# Recognition of the ribonuclease VapC42 by a helical minibinder

VapC42 is a ribonuclease from Mycobacterium tuberculosis. The site considered here spanned several helices and loops, where a small uncharged patch lay among arginines and acidic side chains.

Target sequence: MIVDTSAIVAIVSGESGAQVLKEALERSPNSRMSAPNYVELCAIMQRRDRPEISRLVDRLLDDYGIQVEAVDADQARVAAQAYRDYGRGSGHPARLNLGDTYSYALAQVTGEPLLFRGDDFTHTDIRPACT

Starting sequence of the 86-residue binder: NEKLREAYENLLKVIERIAENDPDDRDYMLEKMAELREALEAGDKDGIYSNIFEIEKTVDDADVSDEDFEAYSQAIKELFKVLDAQ

Folding the sequences together gives this model.
Amino acid sequence: MIVDTSAIVAIVSGESGAQVLKEALERSPNSRMSAPNYVELCAIMQRRDRPEISRLVDRLLDDYGIQVEAVDADQARVAAQAYRDYGRGSGHPARLNLGDTYSYALAQVTGEPLLFRGDDFTHTDIRPACT
Amino acid sequence: NEKLREAYENLLKVIERIAENDPDDRDYMLEKMAELREALEAGDKDGIYSNIFEIEKTVDDADVSDEDFEAYSQAIKELFKVLDAQ
């Protein structure tokens, strides 16, 4: 299972849907997050001035067995295509930001479902991990 | 809550300046700010967090001056400080 930044942000924020996301992570011992999404997550937590949560991010990823995955050239090409097709300024209702394109690319090249929160990926051909 | 309204208005001022420099995302940023206002007024916690996150993602892709980024960062910190006090 591929894990988007939005799923972890929803968990650490305590959103009402967080329990479903946690249960999906507990059932998937081989989950992965793209390295740029890990950086995005850390940057968000720093801007929110939650340094204790920033250290918690690494523990959460470890506790759920989420591995940080490097981006290769094939993923970069898929991400670039996704930004063109679904990105902000494309006119597409998905309005993926740059960080979303790395989650999209990793899910596409692996054929794995994506764990996310919110509506953006629902407008794409990504297979959701939660329903 | 006066502190929550003040935190929202400070963020809105900065987002409006950032949006002026990003015409492709201007309407989207302002839409998310309006939805955030509605969620704050309704006490809709999920709507509050989701709209803040969309704003953060949008600002991360935007061309932001150092001055506006500092004001934006301070406005986000104050907003979460008030939200955490709830």

All structures and binding effects described here were predicted, and none was measured. Each trial modified the parent sequence, meaning the best design up to that point.

## The charged contacts and helix 4

Trial 1 made the substitution D84E in binder helix 4, where Asp84 formed a salt bridge with target Arg50. Predicted binding was on par with that of the parent sequence, which was retained. The longer glutamate only grazed Arg50, suggesting that this bridge contributed little.

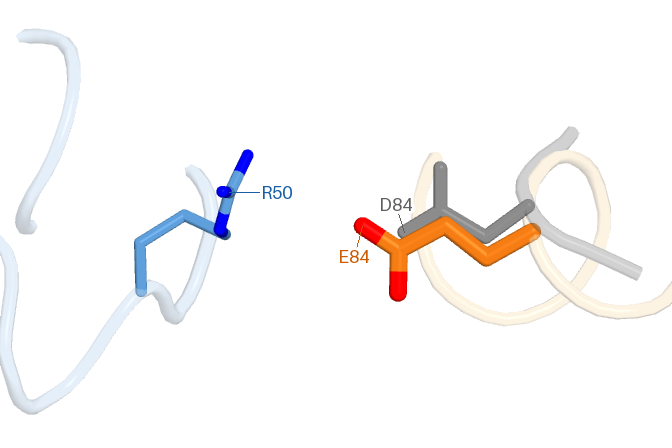
D84E beside target Arg50, with the old side chain in gray, the new one in orange and the target in blue. In every panel, a dashed line is a polar contact in that particular model; some don't hold up in repeat predictions, and the text doesn't count them.

Trial 2 introduced K57R in helix 3, where Lys57 lay against target Asn97 and paired with Asp100 and Asp120. Modelled binding strength seemed level with the parent's, and the substitution was set aside. Arginine bridged target Glu40 and Asp100 and hydrogen-bonded to Asn97, apparently exchanging one acidic partner for another.

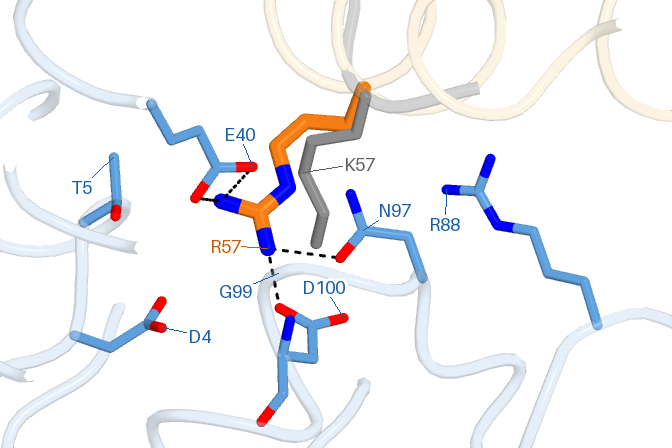
K57R among target residues including Glu40, Asn97 and Asp100.

Trial 3 combined Y28L, Y72K and I76L. Tyr28 in helix 2 had rested on target Arg95, while in helix 4 Tyr72 met target Arg47 and Ile76 met Arg47 and Arg48. Binding was predicted to be severely impaired, and the variant could not be placed reliably on the target. Lost aromatic packing or a lysine facing arginine may have been responsible, but the effects could not be separated.

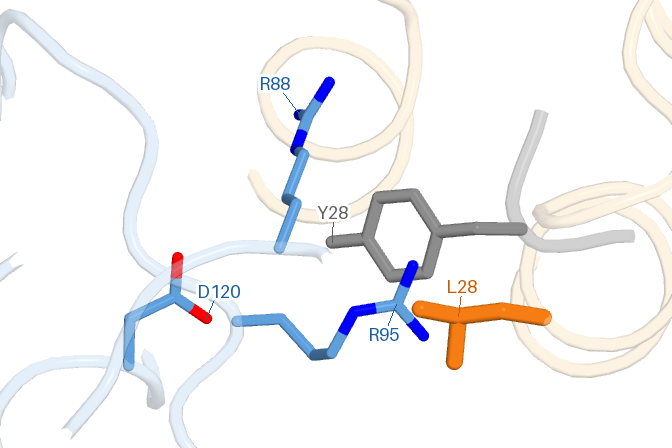
Y28L with target Arg88, Arg95 and Asp120.

Trial 4 tested K77L in helix 4, where Lys77 packed against target Asp49. Computed binding was far worse than the parent's. No dependable bound arrangement emerged, so it could only be inferred that leucine suited this charged surface poorly.

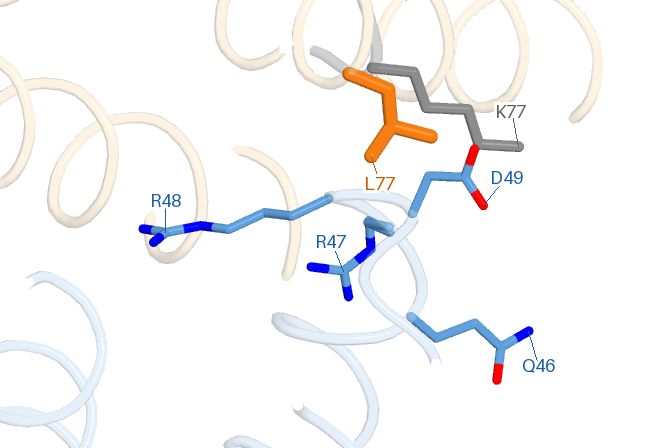
K77L laid onto the earlier design's pose, near target Arg47, Arg48 and Asp49.

Trial 5 made S73A at a helix 4 serine that just brushed target Arg47. Predicted affinity seemed unchanged, and serine stayed. Alanine made the same marginal contact, so the hydroxyl was probably dispensable.

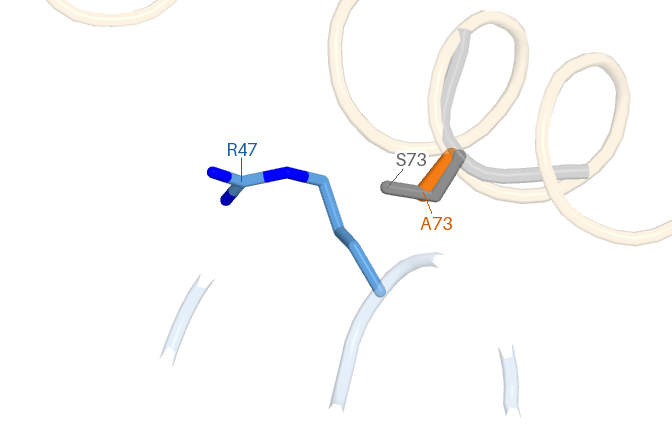
S73A beside target Arg47.

Trial 6 applied K57M to the lysine that bridged target Asp100 and Asp120. Binding was impaired in the prediction. Methionine packed against target Glu40 and Ile44 but could form no salt bridge. Since arginine had been tolerated, this acidic region appeared to favor a positive charge.

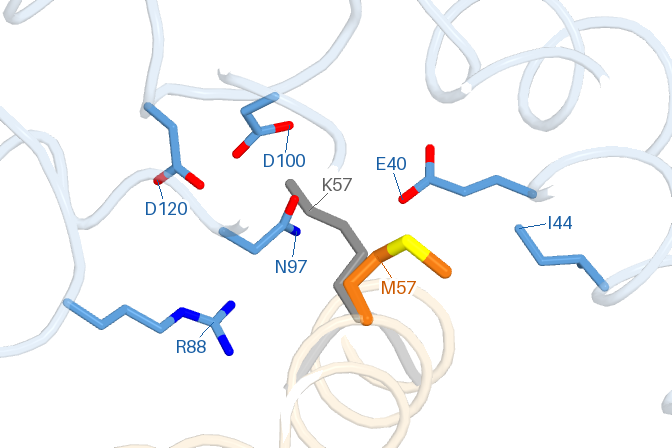
K57M with target Glu40, Ile44, Asp100 and Asp120.

Trial 7 joined Y28E, S50N and K77Q. Tyr28 and Lys77 had touched target Arg95 and Asp49, respectively, whereas Ser50 in helix 3 had no regular partner. Predicted binding was much worse than the parent's, and the geometry of the complex was uncertain. Positions 28 and 77 had both featured in earlier large losses, but neither could be singled out here.

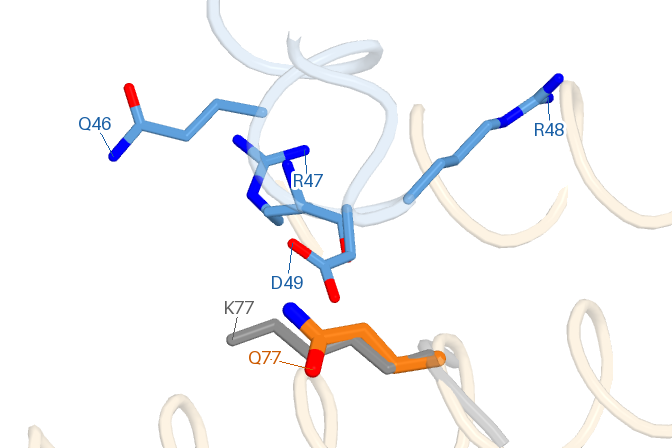
K77Q laid onto the earlier design's pose, near target Arg47, Arg48 and Asp49.

Trial 8 combined E54D, I76L and F80W. Glu54 in helix 3 had sat near the like-charged target Asp120. In helix 4, Ile76 had contacted target Arg47 and Arg48, and Phe80 the latter. Computed binding strength seemed lower than the parent's. Tryptophan still met Arg48, but binder Asp54 and Leu76 made no lasting contact, so lost packing at position 76 was one plausible cause.

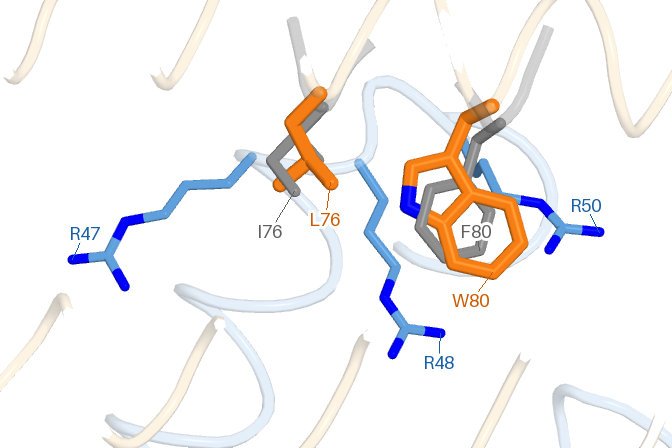
F80W and I76L with target Arg47, Arg48 and Arg50.

Trial 9 made I76Q alone, replacing the isoleucine that leaned on target Arg47 and Arg48. Modelled binding was impaired. Glutamine scarcely reached Arg47, which suggested that the branched shape of isoleucine fitted the aliphatic stems of these arginines better.

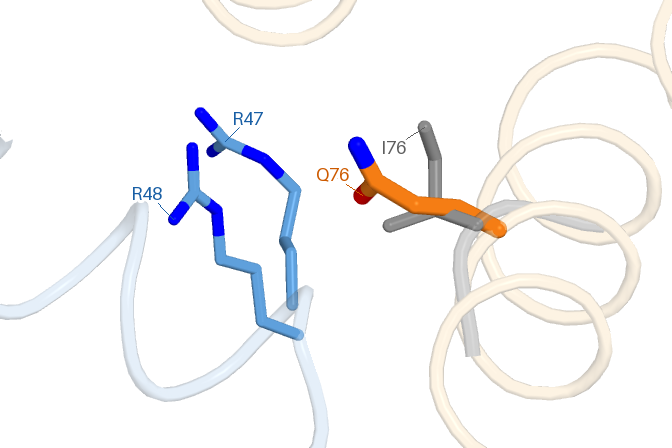
I76Q beside target Arg47 and Arg48.

## Along helix 3 and its flanks

Trial 10 grouped S50F, D61V and F69L. Asp61 in helix 3 had paired with target Arg88 and hydrogen-bonded to the Leu98 backbone. Binder Ser50 had lacked a partner, and Phe69 in helix 4 had skimmed target Arg47. Predicted binding was on par with the parent's, and none of the three was kept. Val61 lost the aspartate's bonds, while Phe50 packed against target Arg117 and Gly118, and binder Tyr28 and Glu31 gained contacts. Gains and losses may have cancelled.

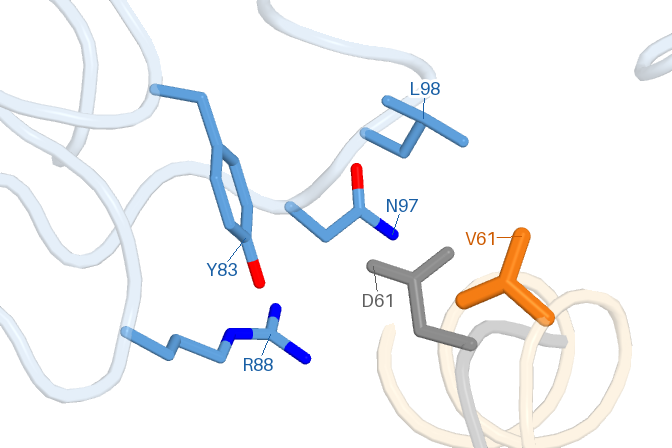
D61V with target Tyr83, Arg88, Asn97 and Leu98.

Trial 11 introduced Y49N in helix 3, where Tyr49 lay against target Ser13 and Glu15. Modelled binding strength seemed higher, and the variant became the parent sequence. Asparagine kept both contacts and added a hydrogen bond to the Ser13 backbone, while binder Asp46 settled against target Glu15 and Ser16. A compact amide probably suited this polar edge better than a bulky ring.

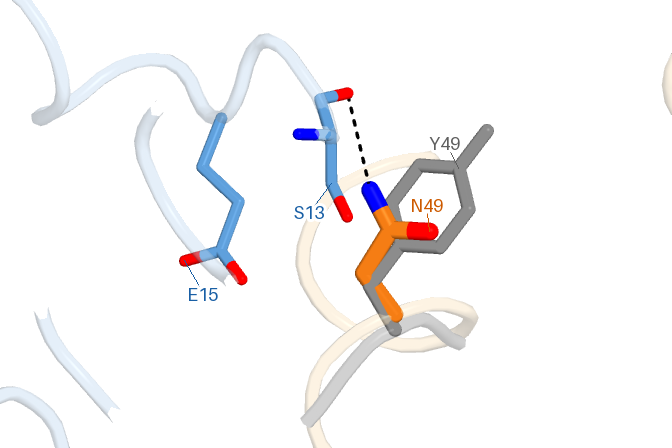
Y49N beside target Ser13 and Glu15.

Trial 12 tested F80Y at a ring that, in the new parent, contacted target Arg48 and Arg50. Binding was predicted to be impaired. Tyrosine kept these contacts and hydrogen-bonded to Arg48, while binder Ile76 lost touch with that arginine. The new bond may not have repaid the cost of stripping water from the hydroxyl.

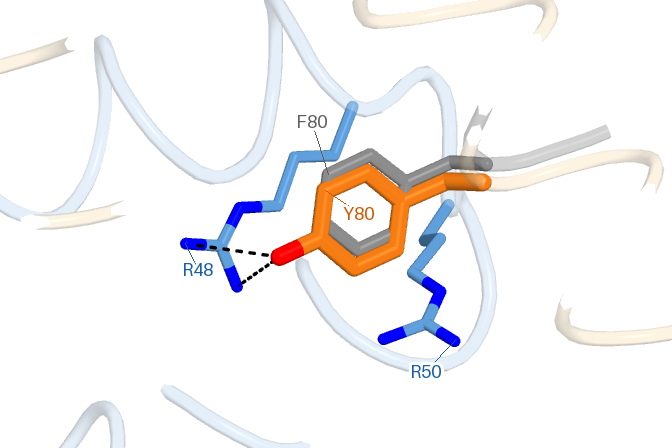
F80Y with target Arg48 and Arg50.

Trial 13 made D61N, where Asp61 now touched target Asn97 and accepted a hydrogen bond from the Leu98 backbone. Computed binding was worse than the parent's. Asn61 stayed against Asn97 and gained a backbone hydrogen bond with target Arg88, but lost the bond to Leu98. A carboxylate was probably the better acceptor there, a loss that other contacts may have masked when valine was tried.

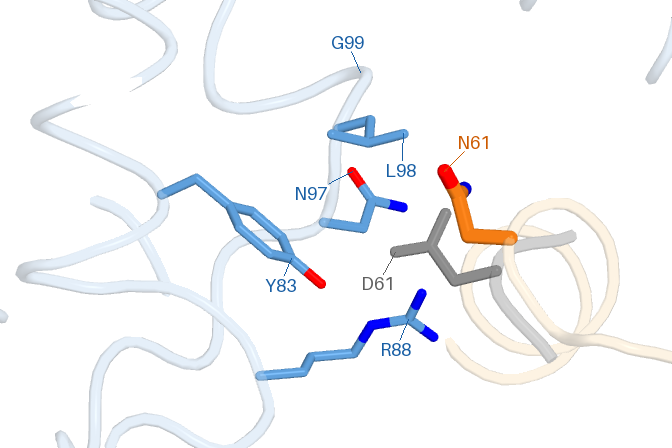
D61N near target Arg88, Asn97 and Leu98.

Trial 14 applied E54A to the glutamate near target Asp120. Predicted affinity seemed level with the parent's, so glutamate remained. Alanine made no persistent contact, and binder Lys45 and Asp61 gained polar interactions with the target. The apparent repulsion had presumably cost little.

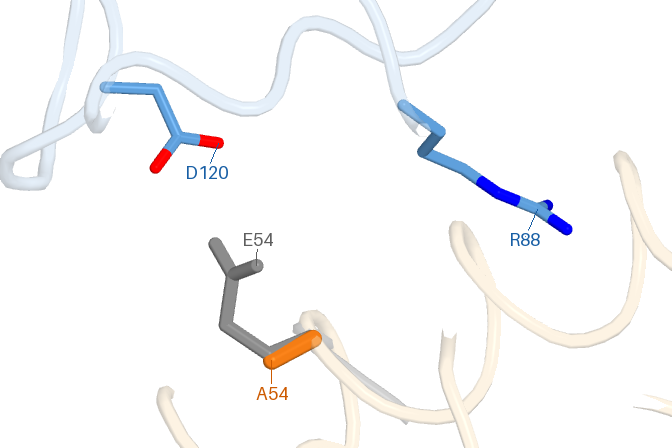
E54A with target Arg88 and Asp120.

Trial 15 introduced F53Q in helix 3, where Phe53 covered target Thr5, Ser6, Val9 and Ile44. Binding was impaired in the model. Of those contacts glutamine retained only Val9, suggesting that this uncharged patch called for a broad nonpolar side chain.

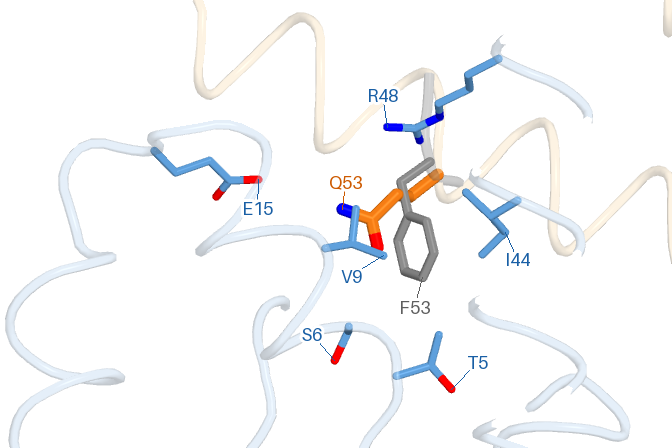
F53Q facing target Thr5, Ser6, Val9 and Ile44.

## The binding face and the helices behind it

Trial 16 combined K13A, L40F and K57R. Binder Lys13 in helix 1 and Leu40 in helix 2 had no settled contact with the target, while Lys57 engaged target Asn97, Asp100 and Asp120. Predicted binding matched that of the parent, which was retained. Arginine kept the same partners and the other two positions stayed unengaged, consistent with a conservative exchange.

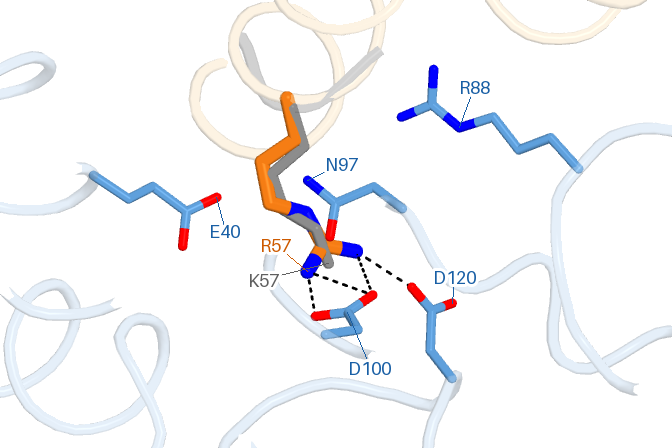
K57R near target Asn97, Asp100 and Asp120.

Trial 17 joined F53Q, K77S and D84S, replacing the ring on the uncharged patch and the partners of target Asp49 and Arg50. Computed binding strength seemed lower than the parent's. Gln53 again packed only against target Val9, and neither serine kept its predecessor's contact. F53Q alone could have accounted for the decline. The complex still had a defined arrangement, so Lys77 was apparently not essential for docking.

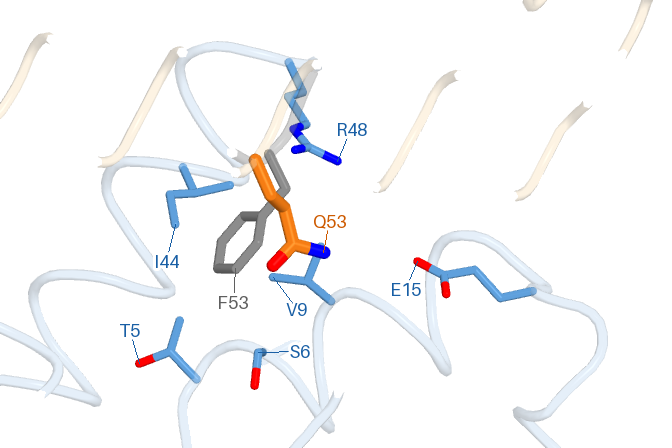
F53Q with target Thr5, Ser6, Val9 and Ile44.

Trial 18 grouped M29L, K57R and Y72F. Met29 in helix 2 had no regular target partner, Lys57 bridged target Asp100 and Asp120, and Tyr72 rested on target Arg47. Predicted binding was improved, and all three substitutions entered the parent sequence. Arg57 and Phe72 preserved the old contacts, Leu29 made none, and binder Glu56 gained a salt bridge to Arg47. That bridge had also appeared in variants that fared worse, so the contacts did not explain the gain. K57R had been neutral before, which pointed tentatively to the other substitutions or to the combination.

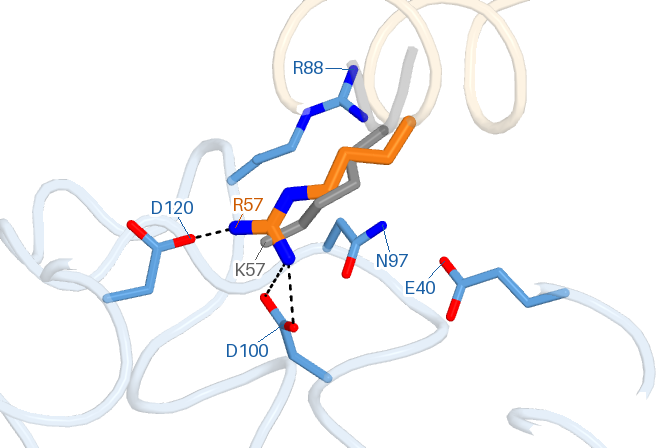
K57R amid target Glu40, Asn97, Asp100 and Asp120.

Trial 19 combined Y8Q, D27Q and S50R. Tyr8 in helix 1 and Asp27 in helix 2 had not engaged the target, and Ser50 now grazed target Glu15. Modelled binding was on par with the parent's, and the substitutions were not adopted. Neither glutamine found a partner, and Arg50 only brushed target Glu15, Arg117, Gly118 and Asp119, probably too loosely to matter.

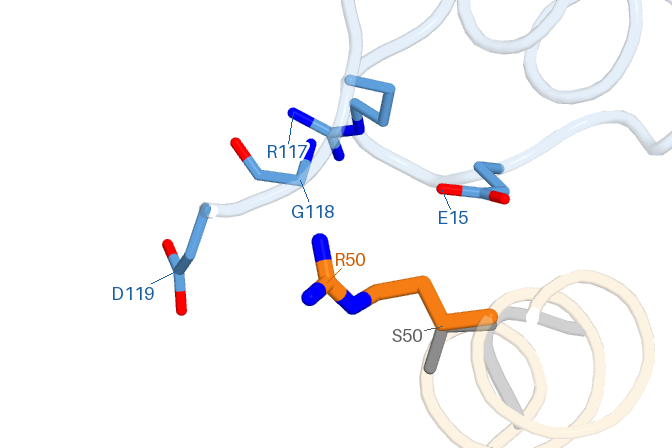
S50R with target Glu15, Arg117, Gly118 and Asp119.

## The interface as a whole

The best design came from trial 18 and carried M29L, Y49N, K57R and Y72F. It was predicted to bind far better than the starting design, with a confidently modelled interface.

Final sequence: NEKLREAYENLLKVIERIAENDPDDRDYLLEKMAELREALEAGDKDGINSNIFEIERTVDDADVSDEDFEAFSQAIKELFKVLDAQ

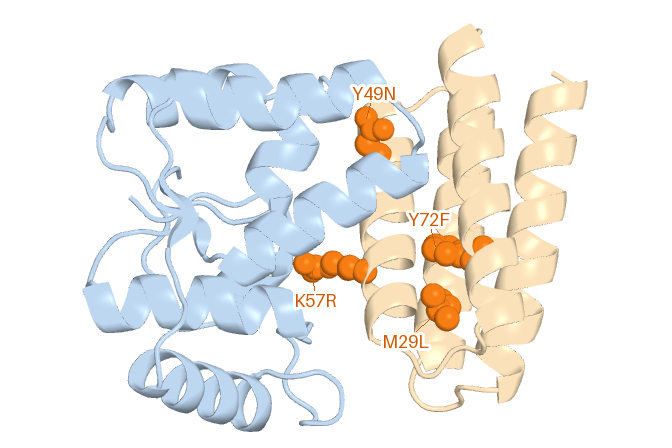
The final complex, with the target in pale blue, the binder in pale orange and the side chains that differ from the start as orange spheres.

On binder helix 3, the predictions favored a nonpolar ring at position 53 over target Val9 and Ile44, and lysine or arginine at 57 facing target Asp100 and Asp120. They also favored aspartate at 61 beside the target's Leu98 backbone, and a small amide at 49 against target Ser13 and Glu15, although its hydrogen bond was absent from the final model. Binder Asp25, Asp46, Glu56 and Asp60 supplied further polar contacts but were never varied.

On helix 4, the predictions favored nonpolar packing against the target's arginines from Phe72, Ile76 and Phe80, with Lys77 beside target Asp49. Binder Tyr28 on target Arg95 also seemed worth keeping, though it was changed only in combinations. Positions 54, 73 and 84 tolerated modest substitutions. The predictions argued against removing the charge at 57, placing glutamine at 53 or 76, asparagine at 61 or tyrosine at 80, and most strongly against leucine at 77.